Nanobody variants against a bacterial pleckstrin homology domain protein

The target is a bacterial Pleckstrin homology domain-containing protein from Bacillales.

Target sequence: MGTTMKNFLNNLTGNMSESTVNEAARKLKDLLVSNETVEKSFKIFRDAIVFTNLRIILIDVQGVTGSKVSYHSIPYKSIVSYEIETAGTLDLDSELKIYISGQAEPLKKEFKKGSNIKEVGQLIGEHLLHV

Starting nanobody, numbered sequentially along the chain: QVQLQESGGGLVQAGGSLRLSCAASGITISKYPMAWYRQTPGKQRERIAIILSFGGTRYVDSVKGRFTISRDDAKNTMYLQMNSLIPEDTAVYYCNLVEIIGGSYKDFWGRGTQVTVSS

The predicted pose of the binder on its target:
Amino acid sequence: MGTTMKNFLNNLTGNMSESTVNEAARKLKDLLVSNETVEKSFKIFRDAIVFTNLRIILIDVQGVTGSKVSYHSIPYKSIVSYEIETAGTLDLDSELKIYISGQAEPLKKEFKKGSNIKEVGQLIGEHLLHV
Amino acid sequence: QVQLQESGGGLVQAGGSLRLSCAASGITISKYPMAWYRQTPGKQRERIAIILSFGGTRYVDSVKGRFTISRDDAKNTMYLQMNSLIPEDTAVYYCNLVEIIGGSYKDFWGRGTQVTVSS
């Protein structure tokens, strides 16, 4: 894994320990296919959202030391719709719901005040644009 | 107030090339997805090329390999390089910018520029 990926993951997870960062970086690299590139990523407290040319990867960091990291892949082609629910404006607490083909319940992600939900929603919407 | 202004259209012989420009004001184009559409009389306007805010591009099959969408952030201008033109490319070409908020799409349009490809 190159220096760029390590720096990317450090910014992604915030206060993760060095050993946790190395594990997340190694796992993310192993998840990417040969023609897949990371386009953009967002840190959401201890969690992250990674946009590649093929999919969204949700990274959930769990435990006090970040000892468990979950990677949830959502191919853009499987997204039916998405919505953002907020108490007024997007700079307040908000919830992202992603509706995935073949799944009865949407995937839900909460964003706290000051989060990047506006940019996240824009990037999801951009990847759903078709010619 | 957002304004998009196309230029560079005109009459060209088959096999020729044109470069369309879309100058924008009132908005920073590098922050938004933009597209070129075209419309022939009696048909629906079709999206033929997209450039995403992060730089990714997509094309319909009928123009892939012949047309190239690009932008110059310093000039706040989007381009469409059109090569190997054929009479079927004759249309009014429109510049489009899409603002996406909470899953809602808001379109901004230019007034269009005519491209006519003669055989």

All structures and binding effects described here are computed rather than measured.

1. The first variant is I50E+R58S, both in the binder's CDR2. I50 rests against L129 and V131 in the target's C-terminal tail, and R58 hydrogen-bonds to the backbone of L129. The predicted verdict is a greatly impaired binder, and the starting design remains the incumbent. No reliable pose emerges. A carboxylate beside two aliphatic side chains is probably costly, and serine lacks arginine's reach, but the two effects cannot be separated.

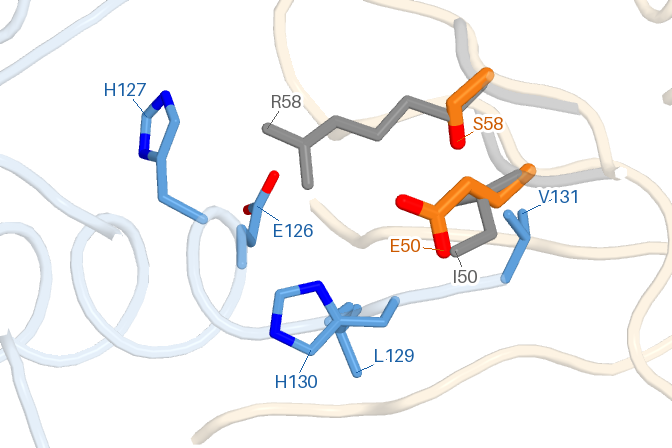
I50E+R58S overlaid on the incumbent's pose near target L129 and V131, with old side chains in gray, new ones in orange and target residues in blue. These views use one predicted model apiece and draw its polar contacts as dashes; only those that persist from model to model count as bonds in the text.

2. In Y32R+S53A, the binder's Y32, in CDR1, only grazes Q122 on a target helix. S53, in CDR2, hydrogen-bonds to E126 of that helix through both backbone and side chain. This variant is predicted to be a much weaker binder than the incumbent, and it has no dependable placement. Alanine cannot offer a hydroxyl to the glutamate, which is a plausible cause, although the new arginine may also contribute.

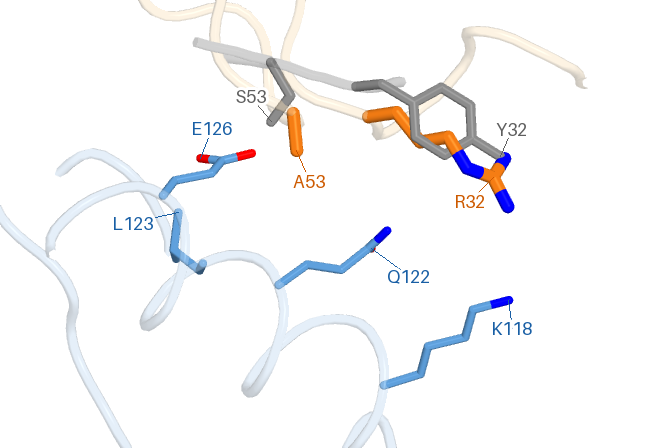
Y32R+S53A with target Q122, L123 and E126.

3. The variant I50F+I100F+G102L enlarges three binder residues. I50 meets target L129 and V131; in CDR3, I100 lies along Q122, G125 and E126, and G102 brushes I84 on a target strand. In silico, affinity falls far below the incumbent's, and the complex is left uncertain. Rigid rings may crowd sites that suit isoleucine, but no single edit can be blamed.

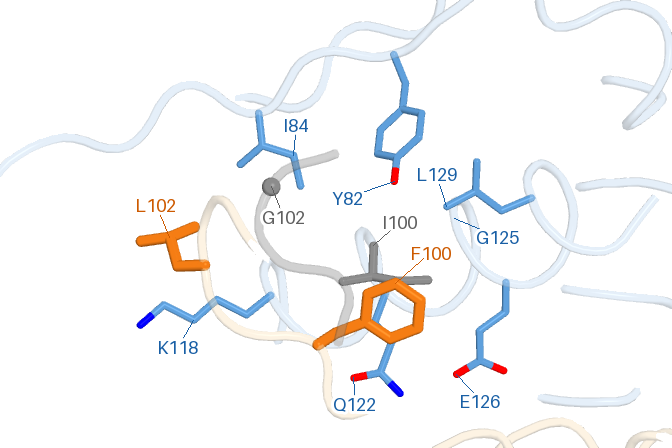
I100F and G102L with target I84, Q122, G125 and E126.

4. Both edits of I101D+Y105P lie in CDR3. The binder's I101 has no lasting contact with the target, whereas Y105 covers G125 and L129 and hydrogen-bonds to the G125 backbone. Relative to the incumbent, predicted binding deteriorates sharply, with no trustworthy pose. Proline removes the ring and constrains the loop, which seems the likelier problem, though the added charge is not tested separately.

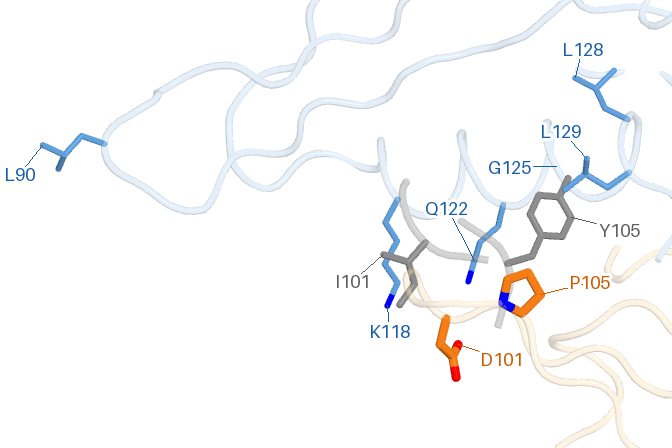
I101D+Y105P with target G125, L128 and L129.

5. The single edit F54I replaces a CDR2 ring that sits against target E39, on a strand, and L123 and H127, on the helix. Computed binding goes down, and the incumbent stays. The model cannot place this variant with confidence. Isoleucine remains hydrophobic but offers less surface, so it may bridge strand and helix less fully in this background.

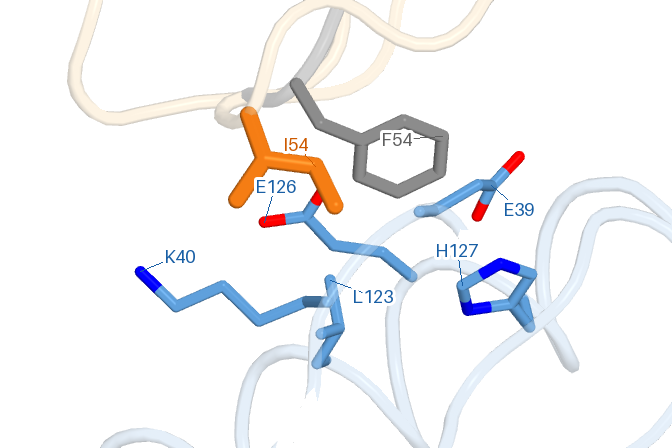
F54I with target E39, L123 and H127.

6. G103N adds a side chain in CDR3, where the binder's glycine makes only glancing contact with target Y82. The prediction is a severely impaired binder without a settled pose. So small a contact does not explain the loss. The loop may need glycine's backbone freedom, or there may be no room for a side chain beside the target strand.

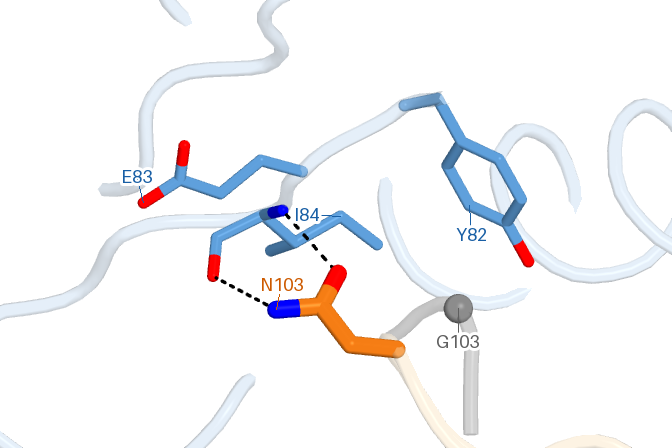
G103N with target Y82, E83 and I84.

7. The variant Y32F+P33I+Y59R alters both CDR1 and CDR2. The binder's P33 nestles against target E126 and L129, while Y32 and Y59 just reach Q122 and V131, respectively. It is expected to bind far more weakly than the incumbent, and no credible complex is obtained. Proline makes the most substantial contact of the three and also restricts the backbone, so its loss is a reasonable but unproven explanation.

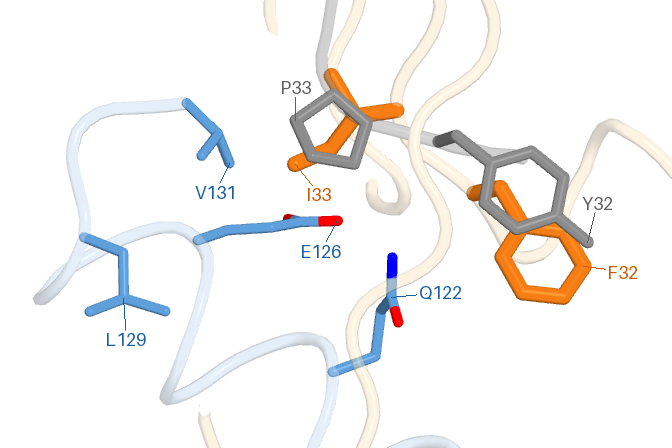
Y32F and P33I with target Q122, E126 and L129.

8. F54I+S104R pairs the edit from variant 5 with one in CDR3. The binder's F54 touches target E39, L123 and H127, and S104 has no persistent contact. Modelled affinity improves, and this variant becomes the incumbent. I54 keeps E39 and L123 but gives up H127, while the binder's R58 gains a hydrogen bond to H127 and a contact with target N53. Since F54I alone is unfavorable, S104R makes the difference in this background. Yet R104 has no steady partner on the target, so its own contacts do not explain the gain. An indirect effect on loop shape or overall charge is possible.

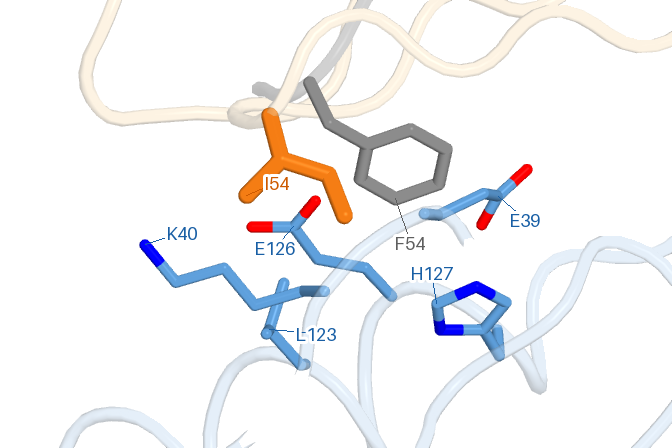
F54I with target E39, K40, L123 and H127.

9. P33L+S53N changes two binder residues that meet target E126: P33, which also touches L129, and S53, which supplies two hydrogen bonds. Against the new incumbent, predicted binding deteriorates greatly, and the pose is unresolved. Asparagine can donate hydrogen bonds, but with a different reach and geometry from serine, and leucine is bulkier than proline. Either could disturb a close fit around the glutamate.

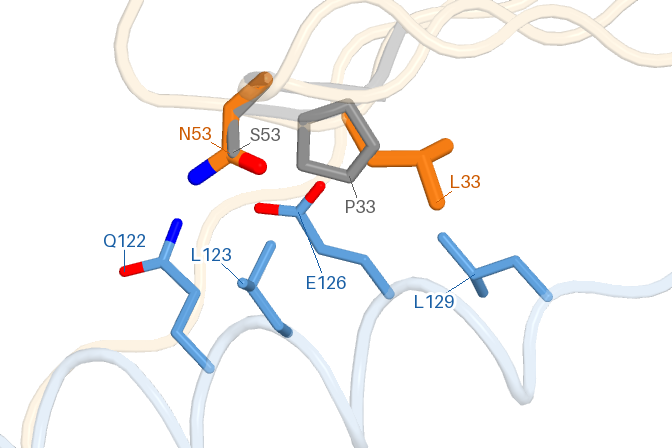
P33L+S53N overlaid on the incumbent's pose, with target Q122, E126 and L129.

10. In K31S+S53N+R58L, the binder's K31, in CDR1, hydrogen-bonds through its backbone to target Q122, and S53 holds E126. R58 now forms a salt bridge with E39, hydrogen-bonds to H127 and leans on target N53 and V131. Computed binding drops steeply, with no convincing pose. Serine could in principle keep the backbone bond at binder position 31, but leucine can make neither of arginine's polar interactions. That loss and the change at binder position 53 are the likelier causes.

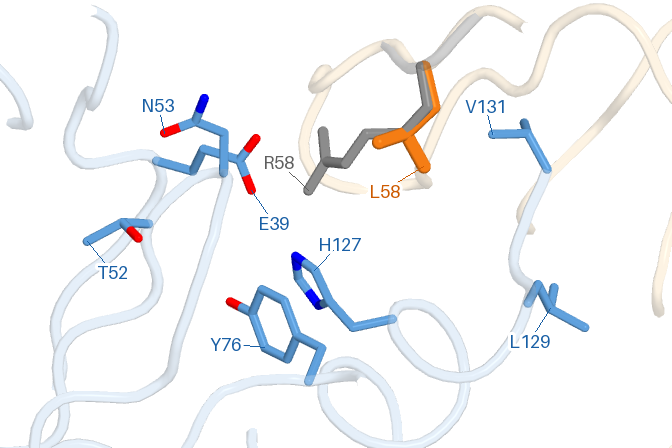
R58L overlaid on the incumbent's pose, with target E39, N53, H127 and V131.

11. Y105S changes only the CDR3 tyrosine that lies over target G125 and L129 and bonds to the G125 backbone. The predicted verdict is a heavily impaired binder, for which no firm placement is found. Serine keeps a hydroxyl but on a much shorter side chain. Because glycine leaves an open patch on the target helix, a broad ring is probably needed to cover it.

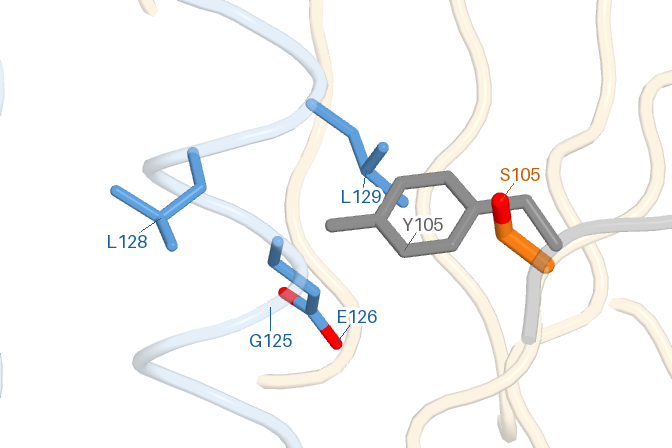
Y105S with target G125, E126, L128 and L129.

12. Y105T puts a small branched residue in place of the same tyrosine, the binder's partner for G125 and L129. It is modelled as a far weaker binder than the incumbent. T105 still touches L129 but loses both the packing and the hydrogen bond at G125. Elsewhere in the binder, P33 and I50 lose L129, and L52 loses E126. The spread of these losses suggests that the ring helps seat the neighboring residues as well.

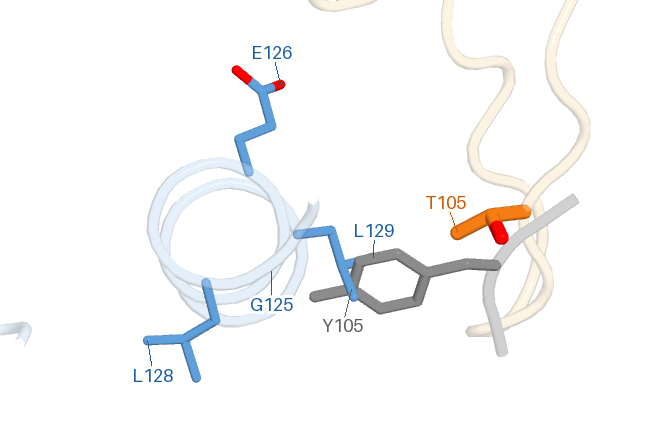
Y105T with target G125, E126, L128 and L129.

13. The variant Y32H+G102L+Y105F edits CDR1 and CDR3. In the incumbent, Y32 skims target Q122, G102 has no stable contact, and Y105 packs and hydrogen-bonds at G125 while touching L129. In silico, affinity rises, and all three edits are carried forward. H32 remains marginal at Q122, but L102 reaches target I84 and L90. F105 loses the hydrogen bond, keeps G125 and L129 and adds Y82, and the binder's I100 picks up contact with Q122. Wider hydrophobic contact plausibly accounts for the gain, though no edit is isolated. The result suggests that the ring at position 105 matters more than its hydroxyl, and that the phenylalanines, rather than G102L, were the trouble in variant 3.

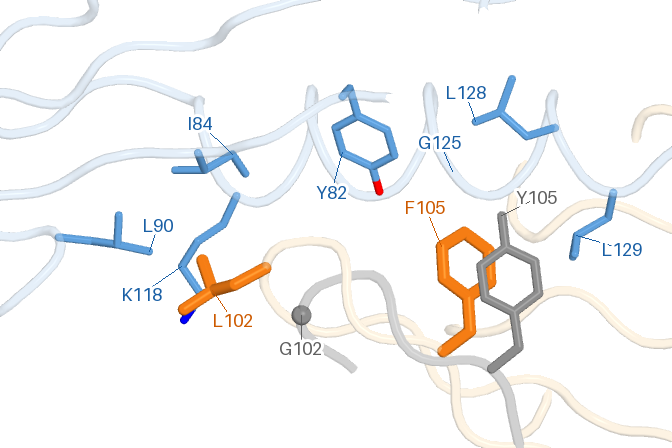
G102L and Y105F with target Y82, I84, L90, G125 and L129.

14. In R58N+I100M, the binder's R58 pairs with target E39 and touches target N53 and V131, while I100 rests on Q122, G125 and E126. Compared with the incumbent, predicted binding worsens greatly, and the model finds no reliable arrangement. Asparagine is too short and lacks the charge to reproduce the salt bridge. Flexible methionine may also fit the helix less snugly than branched isoleucine, and either edit could be responsible.

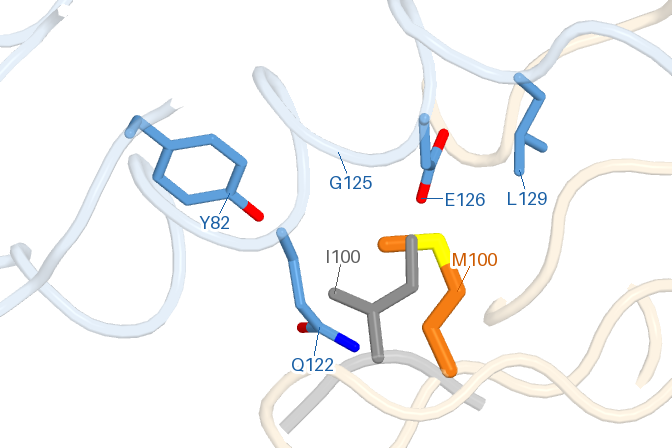
I100M with target Q122, G125, E126 and L129.

15. G56S adds a hydroxyl-bearing side chain in CDR2, where the binder's glycine scarcely meets target E39. Computed binding goes up, and the variant replaces the incumbent. S56 both hydrogen-bonds to E39 and packs against it, although the binder's I100 loses its contact with Q122. A small donor beside the carboxylate probably explains the gain, supplementing the salt bridge from R58 without crowding it.

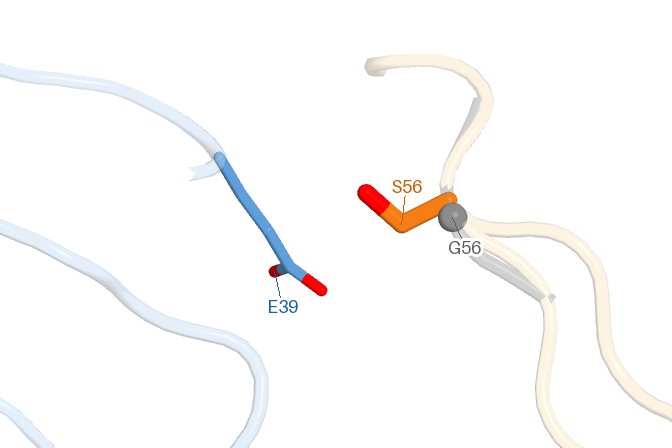
G56S with target E39.

The best design overall carries Y32H+F54I+G56S+G102L+S104R+Y105F. It is predicted to bind far better than the starting nanobody, with a confidently modelled interface.

Final sequence: QVQLQESGGGLVQAGGSLRLSCAASGITISKHPMAWYRQTPGKQRERIAIILSIGSTRYVDSVKGRFTISRDDAKNTMYLQMNSLIPEDTAVYYCNLVEIILGRFKDFWGRGTQVTVSS

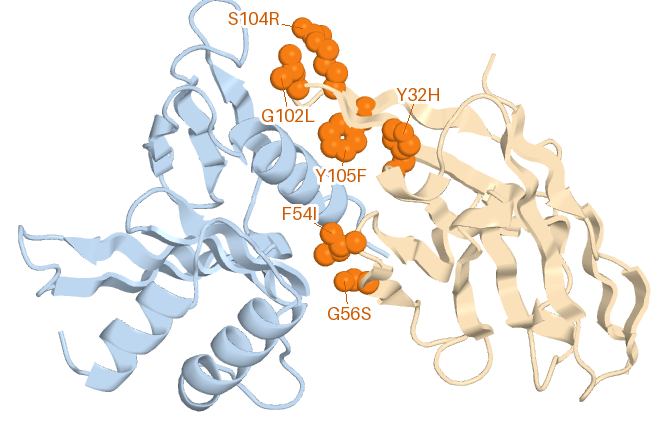
The final complex, with the target in pale blue, the binder in pale orange and side chains that differ from the start as orange spheres.

The predictions favor a binder that covers the target's helix from Q122 to H127 and the tail beyond it with closely fitted nonpolar side chains. The clearest requirement is an aromatic ring at binder position 105, over G125 and L129; serine and threonine are poor substitutes. The binder's P33, I50, L52, V60, V98 and I100 complete this surface, and L102 extends it to target L90. I54 sits against target E39 and L123, but is favored only in designs that also carry R104, whose role remains unexplained.

Around that surface, the models favor hydrogen-bond donors for the target's glutamates: the binder's S53 for E126, and a small serine at 56 with a long, charged arginine at 58 for E39. The backbone of binder K31 holds Q122, and framework R47 bonds to the backbone of H130. The predictions argue against asparagine in place of the binder's G103. They also discourage replacing its P33, I50, S53, R58 or I100, although that evidence comes only from combined edits.